# Fitting a minibinder to a strand edge of dTDP-4-dehydrorhamnose 3,5-epimerase

This site on dTDP-4-dehydrorhamnose 3,5-epimerase poses a problem of mixed chemistry. Its N-terminal strand offers backbone hydrogen bonds amid alternating hydrophobic and basic side chains, while a nearby helix presents an aspartate and an alanine. A binder has to cover the nonpolar parts and compensate the polar groups for the water it displaces.

Target sequence: MKIIRTAIEDLLIIEPPVFGDERGFFLESWNAQKFADAGLDLTFVQDNHSRSQKGVLRGMHFQNPGPQGKLVRVVAGAVYDVAVDLRRSSPTFGQWVGVELSAANKRMFWVPEGFGHGFLTLEDNTDFLYKCTAPYAPQNEHSLAWDDPEVGIEWPLGSSRPQLSAKDQQGQSLSQIEAFA

Starting 67-residue minibinder: EKIFLAVFPNEEKRREGLKALLEIFDEMLRRGYKVAYWVEGNKILSEITKKELDEELFDRYIEIVKQ

Here is the predicted structure of the unmutated complex.
């Protein structure tokens, strides 16, 4: 299991070993002991699955109080997955990392508590899966603006416009949100 | 690009060694290195990308793996 450190502390790209041949493959998407051995002693309490069409953008979501860590992967299609550091005490507050996650690359993204999370769907019928360290609490869910100029996320949109929910279209700026400590 | 192998006498020493290496990896990232690692049994493999390592960081890495 390869752990790739990003420029933002605690934000990790994870590449699991993949075993197989032309008939198919096997991988462990989660193994608590192997993750703990790599320095990630995590407890997940909820798993989520969504399907989205190309051009759908979801985010930037965070839950405060009750912050969620998320282990994210794609099992069909592809996304550009993005995390934003929302910890005010962090030297990287308001900085972001994006990574392509796909069925083909089998890559995972570990997004700790204290981050805003979102993705741009790159292919039709993309299946997006993630494990959470805290349960969904919709009364505590907030949206940071996907296009906030202070954060400055560089989405691979080209000339396209993303499709968002009404809630995500009305995301707050970095200066407006109740960030974490 | 350099690849390092650390072999520890047991799992407890490997766990202690990883904890110490993660602090060094944080400093490497602050100095503009790219860092990836694997843990397998009592071994830690590190992939560190920069033209040359700082002498200070390399000495700290060596101190951890000699334990």

The binder pairs its second strand with the target's strand and lays its first helix alongside. Each step tries one or two swaps on the current lead, the best design so far. All structures and binding effects here come from computation, not experiment.

## Step 1: Glutamine in place of Arg14

Arg14, on the binder's first helix, rests against target Asp37, forming a salt bridge to its side chain and a hydrogen bond to its backbone. The predicted effect of glutamine on binding is negative, so the starting design remains the current lead. Gln14 only grazes Asp37, probably because it lacks both arginine's reach and its charge.

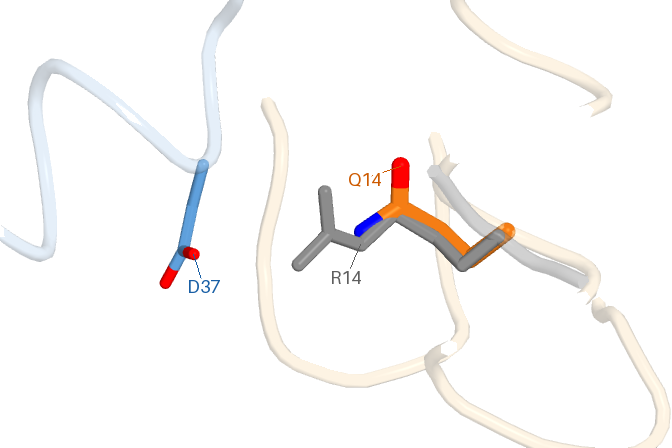
Glutamine in place of Arg14 near target Asp37, with the old side chain gray, the new one orange and the target blue. The close-ups each come from a single predicted structure, whose polar contacts are dashed; the description keeps to bonds found in a majority of the models.

## Step 2: Leucine in place of Phe25

Further along the same helix, Phe25 makes only glancing contact with target Arg5. Predicted binding after the swap to leucine is far worse than that of the current lead. No reliable bound arrangement emerges. So slight a contact cannot explain this, though the ring may support the binder's own fold.

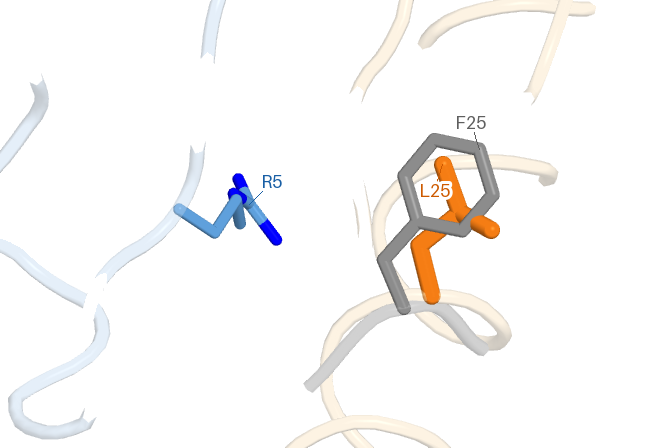
Leucine in place of Phe25, with target Arg5.

## Step 3: Glutamine in place of Tyr37

Tyr37, on the binder's second strand, pairs backbone to backbone with target Ile3, lies against Ile3 and Ala38, and hydrogen-bonds to the Ala38 backbone. Glutamine is predicted to render the binder far less potent at binding. Its placement on the target becomes uncertain. Glutamine could offer the same backbone pairing, so the likely loss is the large side chain spanning the target's strand and helix.

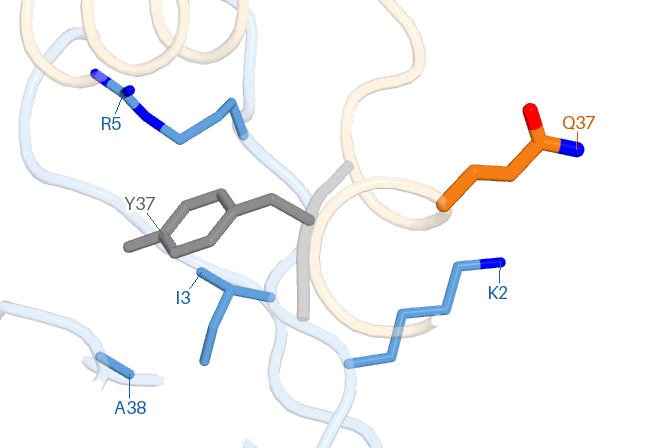
Glutamine in place of Tyr37, overlaid on the earlier pose, with target Lys2, Ile3, Arg5 and Ala38.

## Step 4: Arginine in place of Val39

On the same binder strand, Val39 nestles against target Asp37 and Ala38. Arginine yields a binder expected to grip the target far less firmly than the current lead. No convincing complex forms in the model. Although Asp37 offers an opposite charge, a long, strongly hydrated side chain probably fits poorly where compact valine sits.

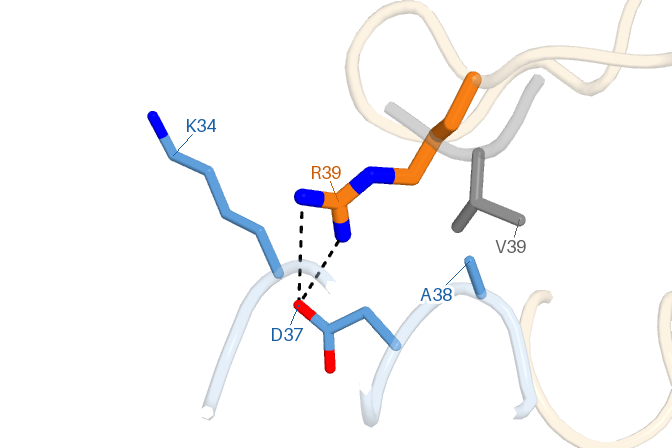
Arginine in place of Val39, with target Lys34, Asp37 and Ala38.

## Step 5: Leucine in place of Ala36

Ala36, also on the pairing strand, touches target Lys2 and Ile4. The computed effect of leucine on binding is strongly negative. The binder has no well-defined position, perhaps because the extra bulk hinders the close approach of the two strands.

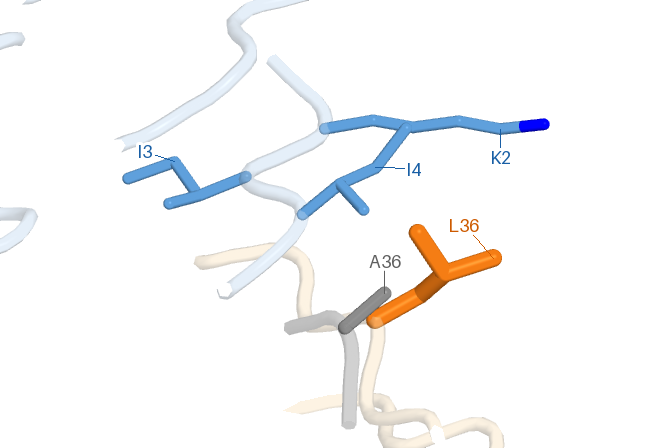
Leucine in place of Ala36, with target Lys2, Ile3 and Ile4.

## Step 6: Histidine in place of Arg14, glutamine in place of Trp38

The binder's Arg14 holds target Asp37, while Trp38 on its second strand covers target Met1 and Lys2. Modelled binding after these swaps is far worse than that of the current lead. The complex is too uncertain to read contacts from. Histidine is short and mostly neutral, and glutamine lacks tryptophan's broad face, so either could be responsible.

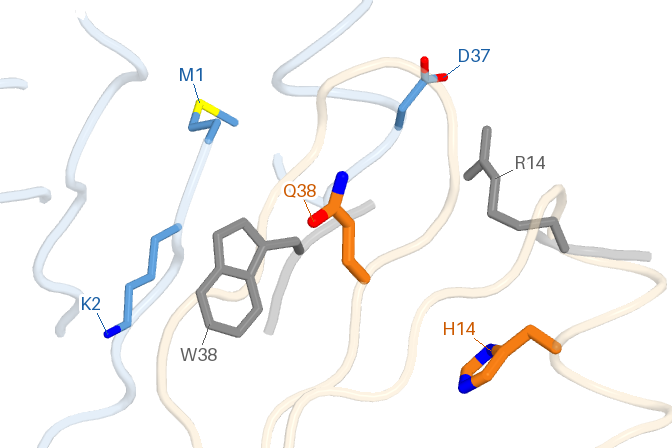
Histidine in place of Arg14 and glutamine in place of Trp38, overlaid on the earlier pose, with target Met1, Lys2 and Asp37.

## Step 7: Leucine in place of Arg14, glutamate in place of Arg30

Both arginines belong to the binder's first helix, where Arg14 bridges to target Asp37 and Arg30 brushes target Glu9. The pair renders the binder much less potent in the prediction. No dependable pose results. Each swap removes a positive charge near a target carboxylate, a plausible cost, but their shares cannot be separated.

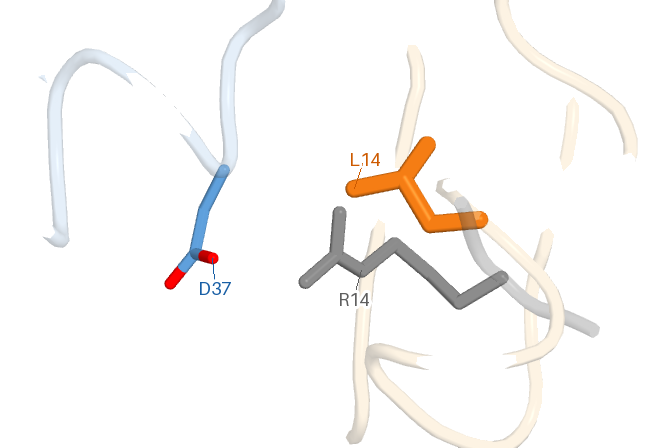
Leucine in place of Arg14, overlaid on the earlier pose, with target Asp37.

## Step 8: Glutamate in place of Phe25, tryptophan in place of Val35

The binder's Phe25 hardly reaches target Arg5, whereas Val35, on its second strand, leans on that residue and pairs with its backbone. These swaps yield a binder predicted to grip far less firmly than the current lead. Its docking is unresolved. Glutamate may disturb the binder's hydrophobic packing, tryptophan may crowd the paired strands, or both.

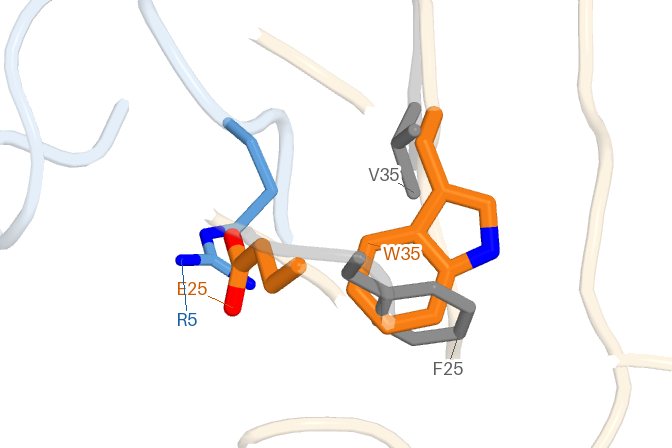
Glutamate in place of Phe25 and tryptophan in place of Val35, overlaid on the earlier pose, with target Arg5.

## Step 9: Isoleucine in place of Tyr37, asparagine in place of Glu47

The binder's Tyr37 spans target Ile3 and Ala38, and Glu47 on its third strand forms a salt bridge with target Lys2. The predicted effect of the two swaps on binding is negative.

Ile37 keeps the backbone bond and packing with Ile3 but loses Ala38, and Asn47 finds no lasting partner. Elsewhere, binder Arg15 gains packing and a salt bridge with target Asp37, while binder Val39 leaves Asp37 and pairs with the backbone of target Met1. Binder Ala36 and Trp38 both lose touch with target Lys2. The new contacts apparently fail to repay the losses.

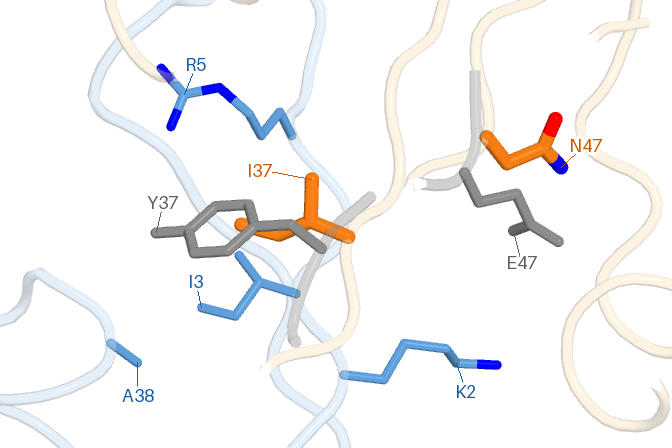
Isoleucine in place of Tyr37 and asparagine in place of Glu47, with target Lys2, Ile3, Arg5 and Ala38.

## Step 10: Tryptophans in place of Leu18 and Leu29

From the binder's first helix, Leu18 meets target Ala38 and Leu29 meets target Arg5. Computed binding after the double swap is far worse than that of the current lead. The binder cannot be placed with confidence, and one or both indole rings may be too large for the space between helix and target.

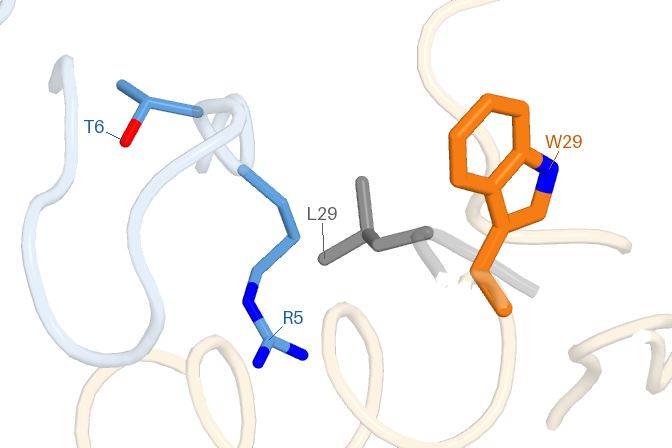
Tryptophan in place of Leu29, overlaid on the earlier pose, with target Arg5 and Thr6.

## Step 11: Methionine in place of Arg14, phenylalanine in place of Trp38

In the current lead, Arg14 engages target Asp37 and Trp38 lies over target Met1 and Lys2. These swaps are predicted to render the binder far less potent. No trustworthy interface remains to inspect. Methionine cannot form a salt bridge and phenylalanine offers less surface, but this step alone cannot say which matters.

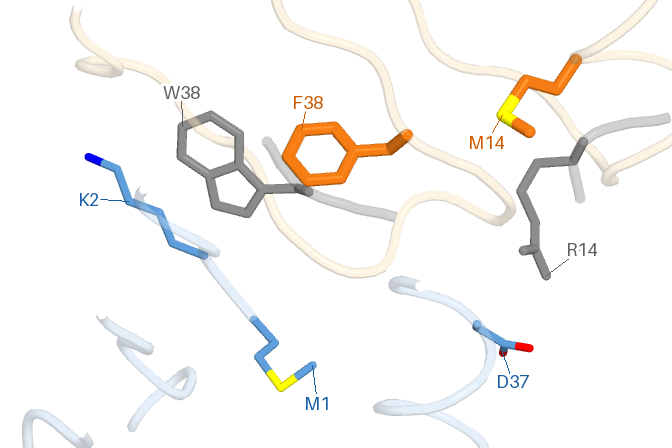
Methionine in place of Arg14 and phenylalanine in place of Trp38, overlaid on the earlier pose, with target Met1, Lys2 and Asp37.

## Step 12: Tyrosine in place of Leu29

Leu29 is the binder's helix residue lying against target Arg5. Tyrosine yields a binder modelled to grip much less firmly than the current lead. Tyr29 gives up Arg5 and instead touches target Thr6 and Ala7, hydrogen-bonding to their backbone. New hydrogen bonds need not mean a better interface, and leucine's fit against Arg5 seems to be worth more.

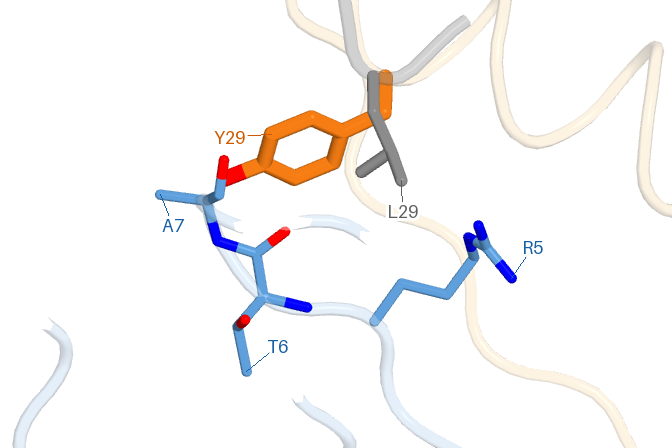
Tyrosine in place of Leu29, with target Arg5, Thr6 and Ala7.

## Step 13: Glycine in place of Arg14, phenylalanine in place of Asp26

Both of these binder helix residues form salt bridges, Arg14 with target Asp37 and Asp26 with target Arg5. Asp26 also sits against the like-charged target Glu9. The expected effect on binding is strongly negative. The model settles on no clear complex. Any relief of repulsion is probably outweighed by the lost salt bridges, and glycine may also loosen the helix.

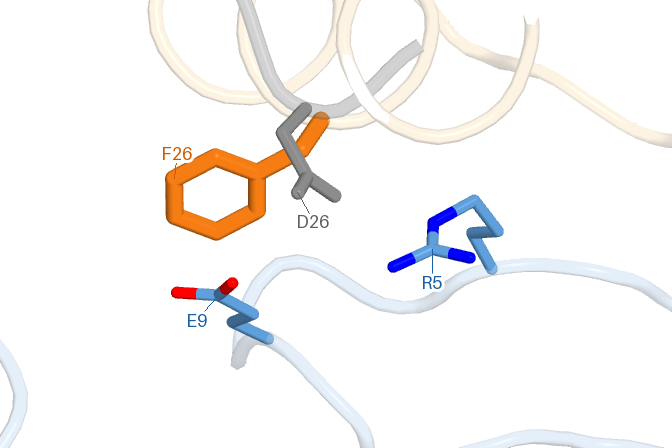
Phenylalanine in place of Asp26, with target Arg5 and Glu9.

## Step 14: Methionine in place of Arg14

Here only the binder's Arg14, the partner of target Asp37, changes. Predicted binding with methionine is far worse than that of the current lead. The bound position is again uncertain, so this swap suffices for a loss like that in step 11. Methionine is long but nonpolar, and glutamine's milder penalty suggests that polarity helps here, with arginine's charge and reach helping more.

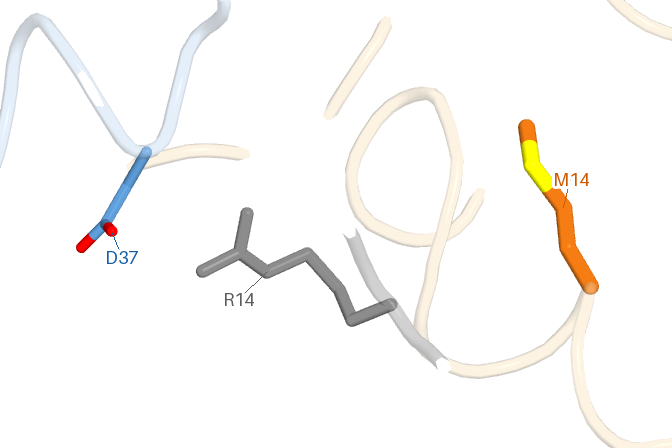
Methionine in place of Arg14, overlaid on the earlier pose, with target Asp37.

## Step 15: Glutamine in place of Leu22

Leu22, midway along the binder's first helix, just skims target Arg5. Glutamine renders the binder more potent in the prediction, and this variant becomes the current lead. Gln22 hydrogen-bonds to Arg5, and binder Asp26 no longer presses against target Glu9, although their charges remain close. The likely benefit is that an amide oxygen can accept a hydrogen bond from arginine, which leucine cannot do.

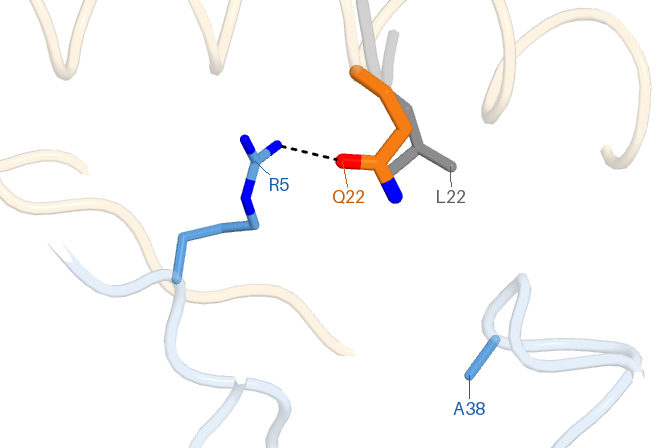
Glutamine in place of Leu22, with target Arg5 and Ala38.

## Step 16: Arginine in place of Lys34

The binder's Lys34, on the second strand, has no persistent contact with the target. Arginine yields a binder expected to grip about as firmly as the current lead, and the swap is not kept. Arg34 finds no steady partner either, as seems reasonable for a charge-preserving change outside the contact surface.

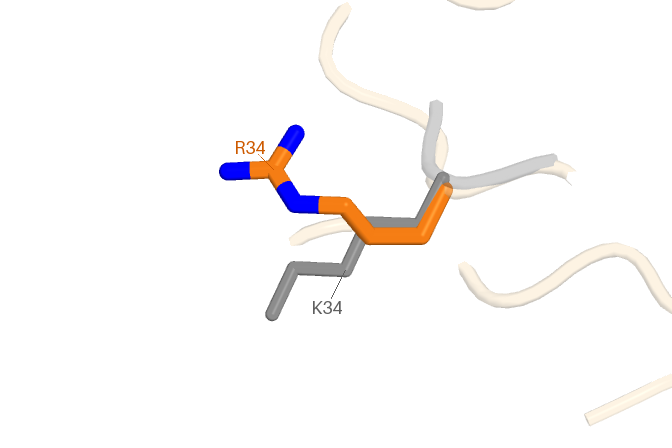
Arginine in place of the binder's Lys34, with no target residue near enough to draw.

## Step 17: Lysine in place of Glu27, isoleucine in place of Val35

Glu27, on the binder's first helix, makes no sustained target contact, while Val35 pairs with and leans on target Arg5. The computed effect on binding is positive, and both swaps join Gln22 in the current lead.

Ile35 keeps valine's contacts and Lys27 remains unengaged, so the contacts do not explain the gain. Isoleucine may fill the space better, or lysine may improve the charge balance of an acidic stretch of helix. Neither swap is tested alone.

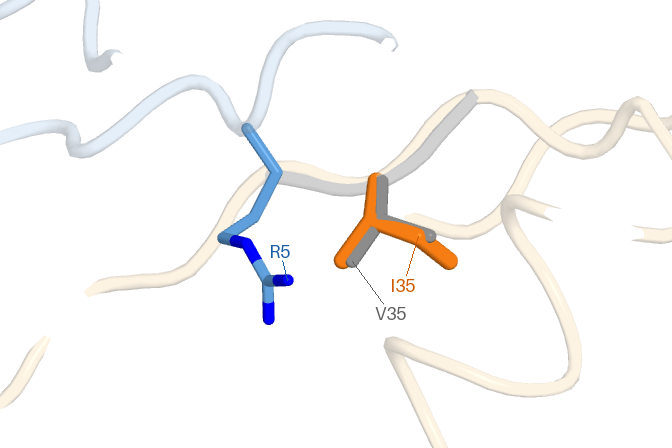
Isoleucine in place of Val35, with target Arg5.

## Step 18: Phenylalanine in place of Ala36

In the current lead, Ala36 still sits against target Lys2 and Ile4. Predicted binding after the swap is worse than that of the current lead, so alanine stays. Phe36 touches the same residues and adds no new partner. Together with the leucine result, obtained on the starting design, this suggests that a small side chain fits best.

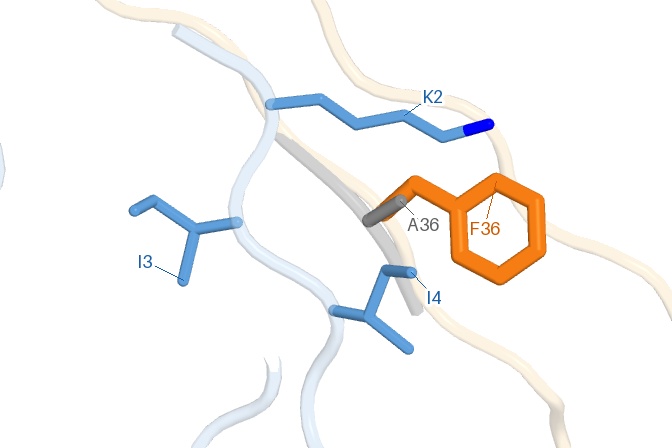
Phenylalanine in place of Ala36, with target Lys2, Ile3 and Ile4.

## What this target wants from a binder

The best design comes from step 17, with glutamine in place of Leu22, lysine in place of Glu27 and isoleucine in place of Val35. It is predicted to bind far better than the start, and its interface is modelled with confidence.

Final sequence: EKIFLAVFPNEEKRREGLKALQEIFDKMLRRGYKIAYWVEGNKILSEITKKELDEELFDRYIEIVKQ

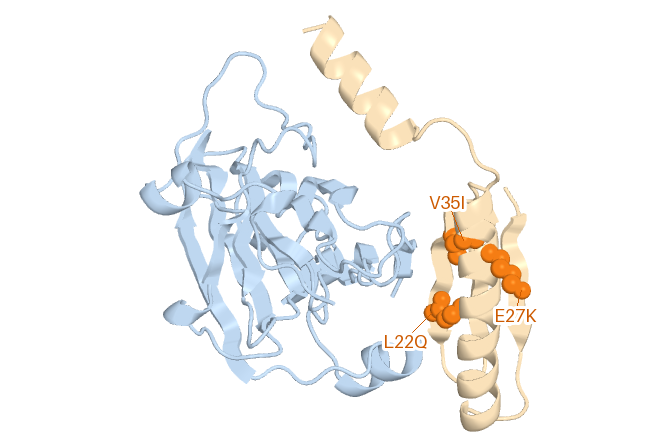
The whole final complex, with the target pale blue, the binder pale orange and the side chains that differ from the start as orange spheres.

The predictions favor a binder strand that pairs with target Arg5 and Ile3 through positions 35 and 37. Along it they favor a branched aliphatic residue at 35, alanine at 36, tyrosine at 37 to reach target Ile3, Arg5 and Ala38, and compact valine at 39. Binder Trp38 covers target Met1 and Lys2, and Glu47 pairs with that lysine's charge, though neither is tested alone.

On the binder's helix, they favor arginine at 14 for target Asp37, leucine at 18 against target Ala38, and phenylalanine retained at 25. Target Arg5 appears best served by a combination of a hydrogen bond from Gln22, a salt bridge from Asp26, and nonpolar contact from Leu29 and Ile35. The predictions argue against removing the charge at binder position 14, giving up the rings at 25 or 37, adding bulk at 29 or 36, and placing a long, charged side chain at 39.